# Nanobody swaps against a Corynebacterium Wbl protein

The target is the 4Fe-4S Wbl-type domain-containing protein from Corynebacterium.

Target sequence: MTWAARARCGGDPRPWDLDTYRTRGDAETACRLVCRGCPVIADCATDAADAGDAYVIRAGVCLWPGTAAGRQRPEDTRRLHSIAHQHRQDT

Starting nanobody sequence: EVQLVESGGGLVQAGGSLRLSCAASGSTLSDYSTRWYRQAPGKQRELVASIAFYGRLRYVDSVKGRFTISRDNAENTLYLQMNSLKPEDTAVYYCWDLGSYYYGPSYWGQGTQVTVSS

The two are predicted to dock like this:
């Protein structure tokens, strides 16, 4: 169903867009902060890994794409799966 | 509510040009980052180009100098001008709008097929 309607990013999504930040350092700070308290982290992480999202913040992860291909990096996919697993076991 | 409709794809010979369009409704493209992604058969969807809500343009290296992303705010339409096309550009091209994030990050239109023959 619409887990996204319960997500913290459902209002103004611009803080979750990596293009919002002028420096990588500011973006990495945002990635640590903007998903805190989100009730749907496991669903978000699963969806992000399945979709292969890039250039957005999902489940607290900065999804910087590879320069040549613009694809989600394999290490980020693995991290998203790990996050999803951890948060499902915490319910 | 939010709809993104891609068009302008087709079959073209290598070295040719195409201009893709993405008409948006239910979202104001100038308020949000907008992007083109593409997905070749059997491959993961990948970013091609983006325009941030404050105007910064980004391109993946493989298309720099050949593709131009632009936005017509009056027509609420995103464009991708593709020049010097190569067979490896063959893919379904999708527009993406941050404003549609409310419907979930996996919201995507039907896309438009681009086929580049050698």
């Amino acid at each position: 169903m619409t887990w996204a309607a319960r997500a913290r990013c459902g209002g103004d999504p611009r803080p979750w867009d990596l293009d919002t930040y002028r420096t990588r350092g500011d973006a990495e700070t945002a990635c640590r902060l903007v998903c805190r308290g989100c009730p749907v982290i496991a669903d978000c992480a699963t969806d992000a890994a399945d979709a292969g999202d890039a250039y957005v913040i999902r489940a607290g992860v900065c999804l910087w794409p590879g320069t040549a291909a613009g694809r989600q990096r394999p290490e980020d996919t693995r991290r998203l799966h790990s996050i999803a697993h951890q948060h499902r076991q915490d319910t | 509510e939010v709809q993104l409709v891609e068009s302008g794809g087709g079959l073209v010979q290598a070295g040719g040009s195409l201009r893709l369009s993405c008409a948006a409704s239910g979202s104001t493209l100038s308020d949000y980052s907008t992007r083109w992604y593409r997905q070749a058969p059997g491959k993961q969807r990948e970013l091609v180009a983006s325009i941030a809500f404050y105007g910064r343009l980004r391109y993946v290296d493989s298309v720099k100098g050949r593709f131009t992303i632009s936005r017509d705010n009056a027509e609420n339409t995103l464009y991708l001008q593709m020049n010097s096309l190569k067979p490896e550009d063959t893919a379904v091209y999708y527009c993406w709008d941050l404003g549609s994030y409310y419907y979930g990050p996996s919201y995507w239109g039907q896309g438009t097929q681009v086929t580049v023959s050698s």

All structures here are computed, and every binding outcome is a prediction drawn from them rather than a measurement.

Mutant 1. Modeling suggests that with F53E and Y102D the binder loses affinity. Before the swaps, F53 in CDR2 rests against target R14 and Y102 in CDR3 against target G10. The mutant cannot be placed reliably, so its contacts are unknown. Trading aromatic rings for acids may cost packing, but neither swap can be singled out.

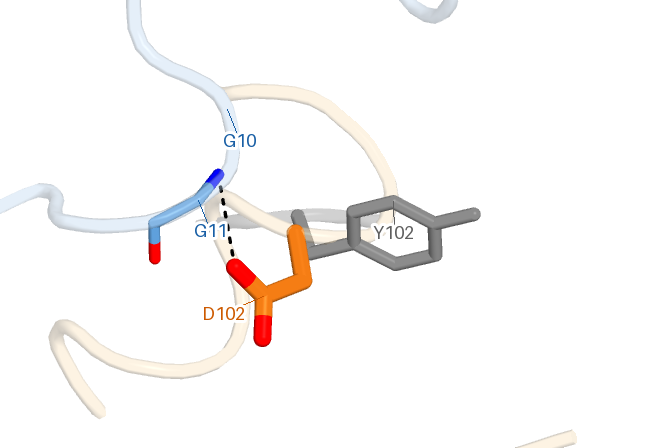
Y102D near target G10 and G11, with the old side chain gray, the new one orange and target residues blue. Dashes in these pictures mark polar contacts in a single prediction; the text goes by what most predictions agree on, which may be fewer bonds.

Mutant 2. The A52F variant is predicted to bind the target worse. The small A52 in CDR2 sits directly against target D19, and with phenylalanine there the model finds no dependable binding mode. There is probably too little room for a ring.

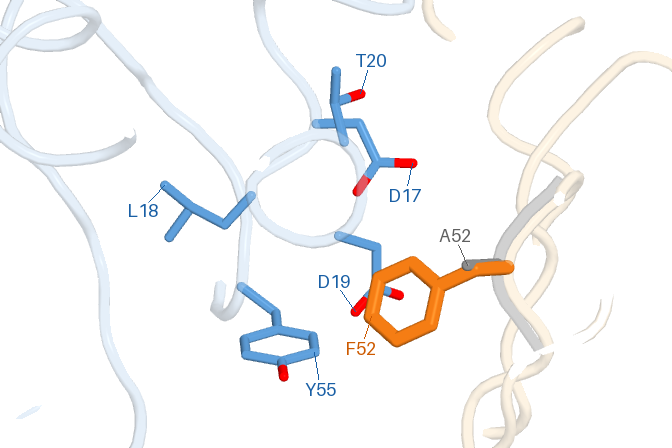
A52F overlaid on the earlier pose, with target D17, D19 and Y55.

Mutant 3. The expected effect of A52L with Y101S is to reduce binding. A52 had touched target D19, and Y101 in CDR3 had covered target C9 and P13, while the new arrangement is uncertain. Crowding at position 52 would fit mutant 2, though losing the tyrosine ring may also matter.

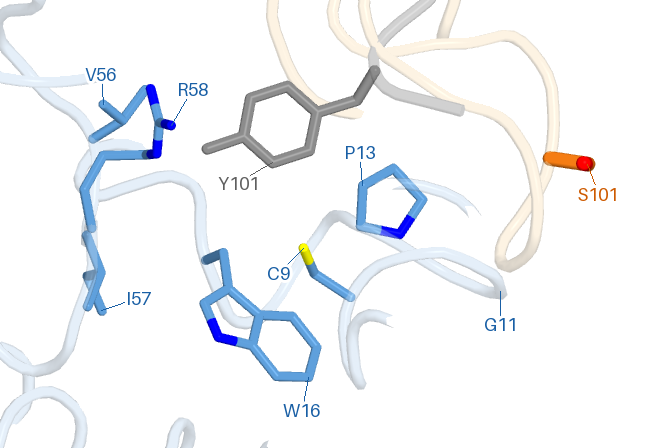
Y101S overlaid on the earlier pose, with target C9, P13 and W16.

Mutant 4. With Y102W, the binder is predicted to bind about as strongly as before. Y102 leans on target G10, whereas tryptophan finds no lasting partner, and framework D61 loses its contact with target T67. Neither contact seems to contribute much in this pose. The swap is not kept.

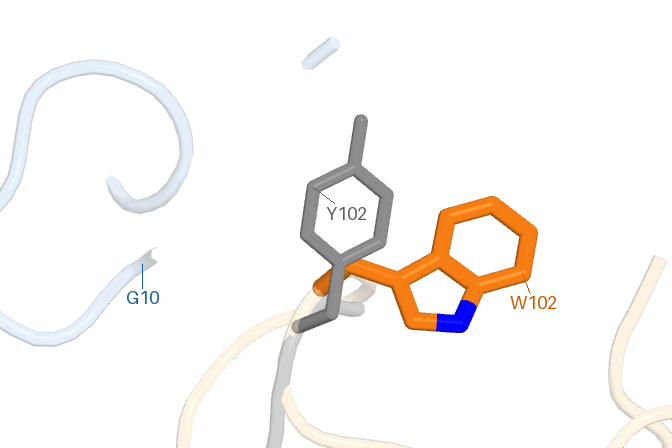
Y102W beside target G10.

Mutant 5. Modeling suggests that the binder roughly retains its affinity upon Y101L. Leucine covers target C9 and P13 as tyrosine did, so a nonpolar side chain seems sufficient in this arrangement. Some contacts elsewhere drop away, including binder Y32 with target R14. The starting sequence remains the best design so far.

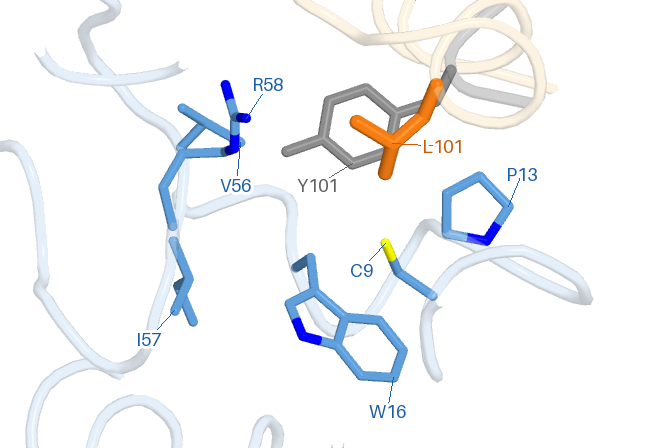
Y101L with target C9, P13 and W16.

Mutant 6. The Y54S variant is predicted to bind the target better. Y54 in CDR2 had lain against target D19 and T20 and hydrogen-bonded to the D19 backbone, while serine makes no stable contact. Binder S50 loses its hydrogen bond to target D19, but binder R56 gains a salt bridge to it. Removing the ring may let the arginine reach this acid. Y54S is carried forward.

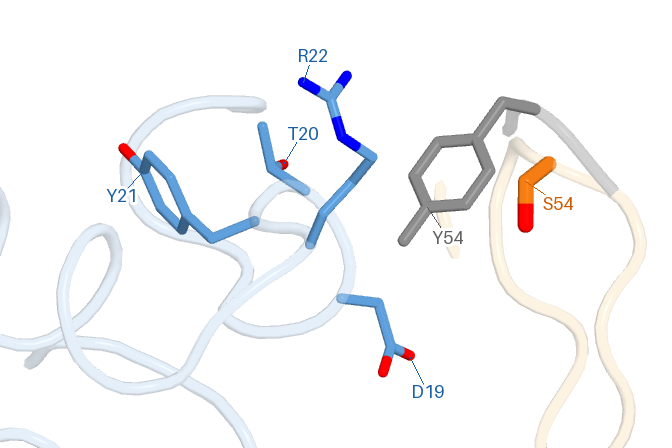
Y54S with target D19, T20, Y21 and R22.

Mutant 7. Relative to the best design so far, R58V improves predicted binding. Binder R58 in CDR2 had formed a salt bridge with target D19 and rested on target Y55, and valine keeps only the latter contact. Binder S50 regains its hydrogen bond to target D19, and binder R56 gains one to that residue's backbone. Possibly the neighboring arginines were competing for the same acid. R58V is kept.

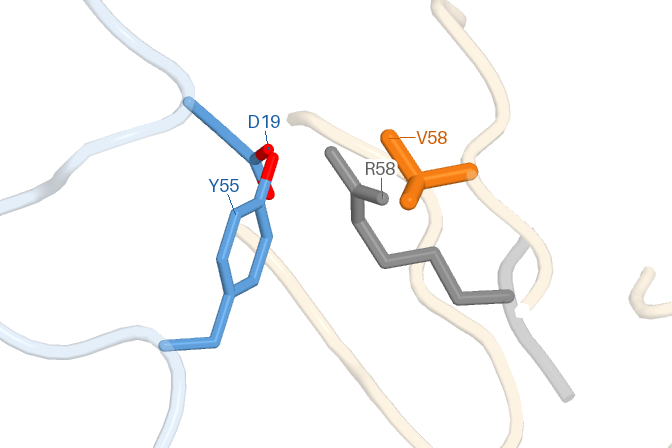
R58V in the binder, with target D19 and Y55.

Mutant 8. If the binder takes Y101N, it is expected to bind less strongly. In the best design so far, Y101 now has different partners: it hydrogen-bonds to target D53 and R58 and lies against target V56. Asparagine holds none of these, probably because it is too short to span the site. Tyrosine stays.

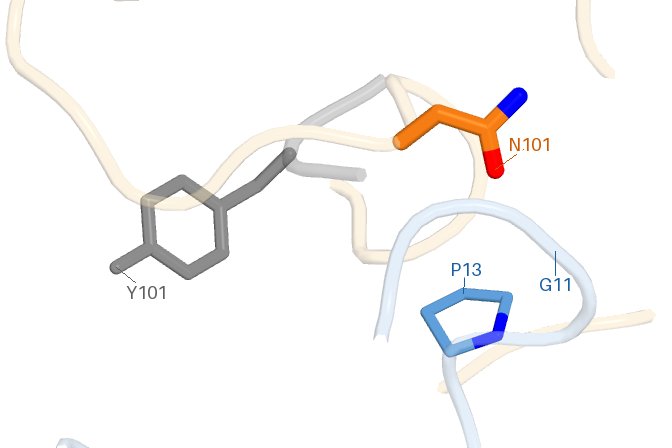
Y101N with target G11 and P13, the old binder overlaid on the new pose.

Mutant 9. Modeling suggests that G99N and Y103N together raise affinity. In CDR3, G99 had no regular partner, and N99 only grazes target P13. Position 103 moves from target C9 to G10 and adds a hydrogen bond to the target G11 backbone. A small amide may suit this glycine loop, where backbone is accessible, but the credit cannot be divided between the swaps. Both are carried forward.

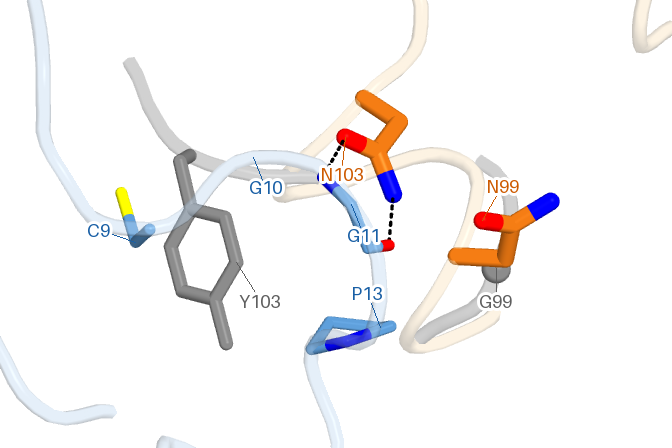
G99N and Y103N with target C9, G10, G11 and P13, the old binder overlaid on the new pose.

Mutant 10. The variant with S33K and Y101V is predicted to bind far worse. S33 in CDR1 had hydrogen-bonded to target D17 and D19, and Y101 to target D53 and R58. No trustworthy pose emerges for the mutant. Lysine may be too long for the serine's place and valine cannot make the tyrosine's hydrogen bonds, so either could be responsible.

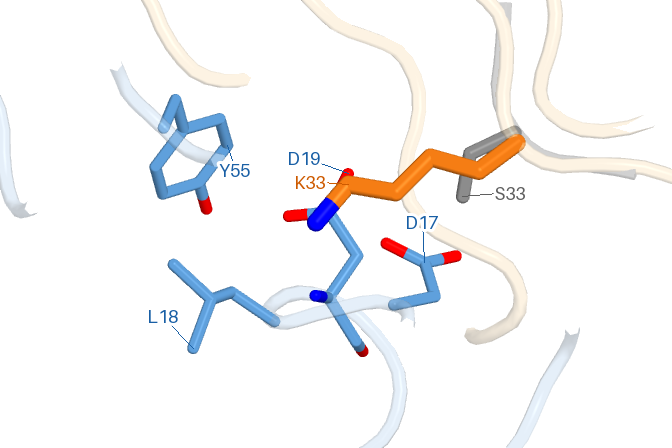
S33K overlaid on the earlier pose, with target D17, D19 and Y55.

Mutant 11. The computed effect of Y102F is to reduce binding. By this stage Y102 nestles among target C9, P13 and W16 and hydrogen-bonds to the backbone of target W16 and I57. Phenylalanine keeps the packing and extends it to target V56 and R58, but loses those bonds, while binder Y101 loses its own packing. The hydroxyl probably anchors the ring and helps position its neighbor.

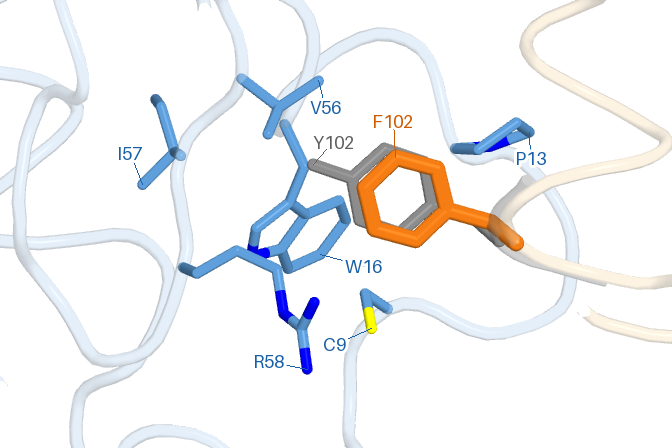
Y102F with target C9, P13, W16 and I57.

Mutant 12. With Y101E, the binder is expected to bind much less strongly. Glutamate retains none of the tyrosine's contacts with target D53, V56 and R58, and binder Y102 loses its bond to the target W16 backbone. An acid could in principle pair with target R58, but it lacks the ring's surface and may be repelled by target D53.

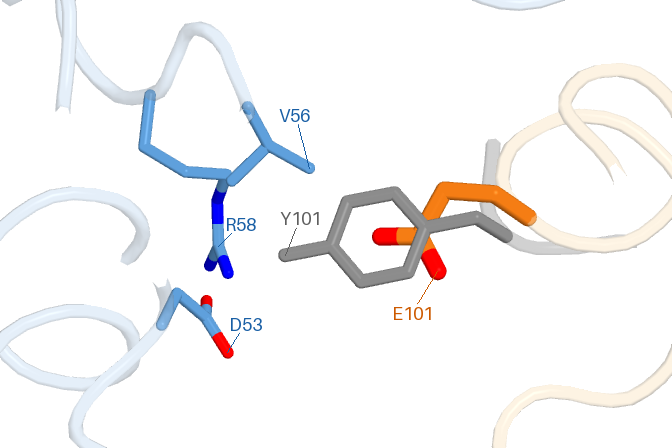
Y101E with target D53, V56 and R58.

Mutant 13. Modeling suggests a large loss of affinity upon V58Y and Y101K. Binder Y58 rests on target Y55 and P65, where valine had only brushed target D19 and Y55. K101 trades the tyrosine's contacts for a salt bridge with target D53, but brings its positive charge close to target R58. The salt bridge from binder R35 to target D19 also goes. Repulsion may contribute, though the swaps are not tested separately.

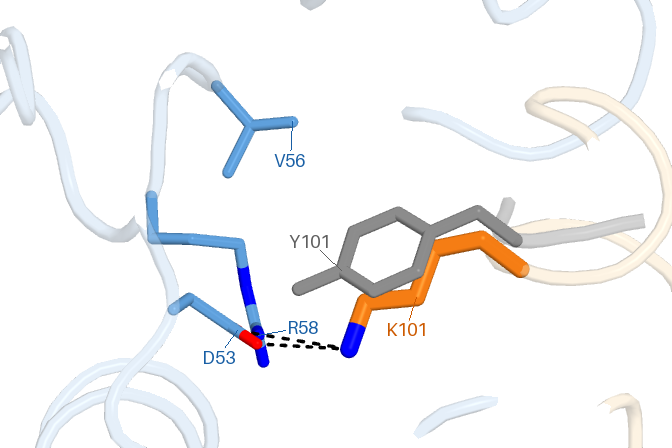
Y101K with target D53, V56 and R58.

Mutant 14. The variant with V58I and Y102V is predicted to bind much worse. Binder I58 settles against target Y55, which valine only skimmed. V102 still touches target C9 and P13, but gives up the packing on target W16 and the backbone hydrogen bonds. Mutant 11 makes position 102 the likelier cause, without clearing V58I.

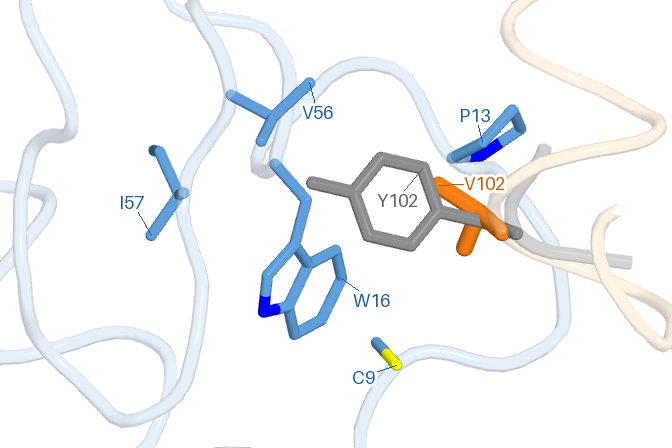
Y102V with target C9, P13, W16 and I57.

Mutant 15. What S33R does to predicted binding is reduce it sharply. Serine had hydrogen-bonded to target D17 and D19, and the arginine mutant has no well-defined placement. A positive charge looks attractive beside these acids, but this result and mutant 10 suggest that a long side chain does not fit.

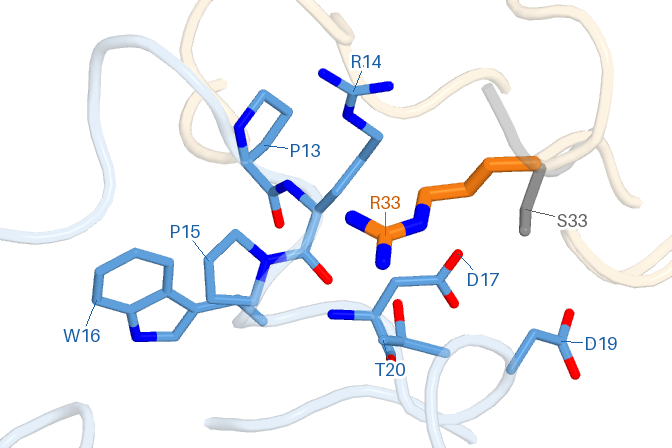
S33R overlaid on the earlier pose, with target R14, W16, D17 and D19.

Mutant 16. If the binder takes S106Y, it is expected to bind much more strongly. S106 in CDR3 has no persistent contact in the best design so far, whereas tyrosine reaches target M1, W3, A4, C9 and R58. Binder P105 also gains contact with target A4, and binder W108 with target D53, although binder S33 loses its bond to target D19. The ring appears to fill unused space beside the target's N-terminal helix. S106Y is kept.

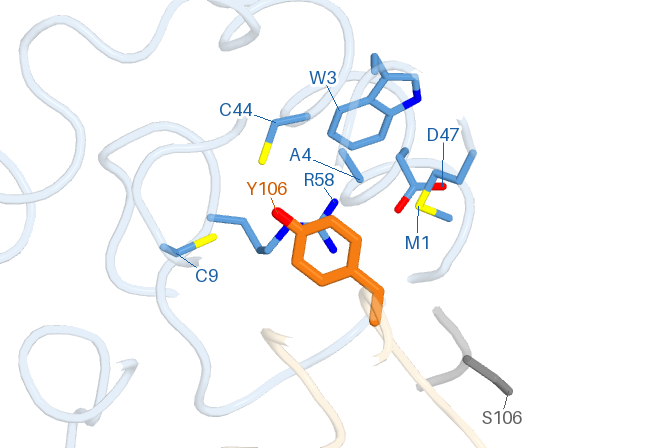
S106Y with target M1, W3, A4, C9 and R58, the old binder overlaid on the new pose.

Mutant 17. Modeling suggests that with Y101R and Y102S the binder loses a great deal of affinity. R101 abandons the tyrosine's hydrogen bonds to target D53 and R58 and bonds to the backbone of target W16 and I57, with its charge near target R58. S102 only grazes target C9 and G10, and binder N103 loses its contact with target G10 and its bond to G11. Lost aromatic packing and charge repulsion may both contribute.

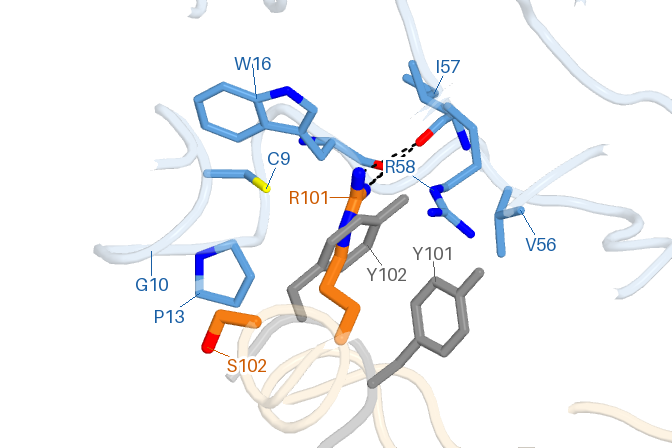
Y101R and Y102S with target C9, G10, W16, I57 and R58.

The best design overall is mutant 16, which carries Y54S, R58V, G99N, Y103N and S106Y. It is predicted to bind far better than the starting nanobody, and its interface is modeled with confidence.

Final sequence: EVQLVESGGGLVQAGGSLRLSCAASGSTLSDYSTRWYRQAPGKQRELVASIAFSGRLVYVDSVKGRFTISRDNAENTLYLQMNSLKPEDTAVYYCWDLNSYYNGPYYWGQGTQVTVSS

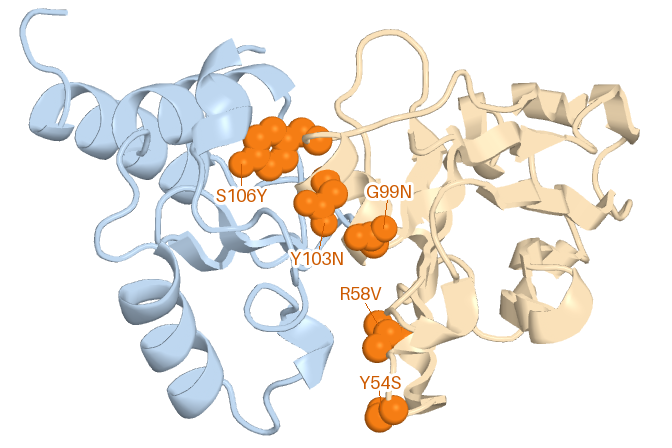
The final complex, with the target pale blue, the binder pale orange and side chains that differ from the start as orange spheres.

Against this target, the predictions favor tyrosines at binder positions 101, 102 and 106. Y101 bridges the oppositely charged target D53 and R58 while covering target V56. Y102 lays its ring against target C9, P13 and W16 and hydrogen-bonds to the target I57 backbone. Y106 supplies a broad surface around target W3 and A4. Positions 101 and 102 tolerate leucine and tryptophan, respectively, in the starting pose, but once the tyrosines take up these contacts, every mutant replacing them is predicted to bind worse. Asparagines at 99 and 103 are favored as a pair.

Around target D17 and D19, the models prefer small binder residues at 33, 52 and 54, with salt bridges supplied by binder R35 and R56, and valine over arginine at binder position 58. The framework also takes part, through E46 with target R71 and L47 with target Y55 and G70, though no swap tests these contacts. The predictions argue against bulk at binder position 52, long basic side chains at 33, either charge at 101, and loss of the ring or hydroxyl at 102.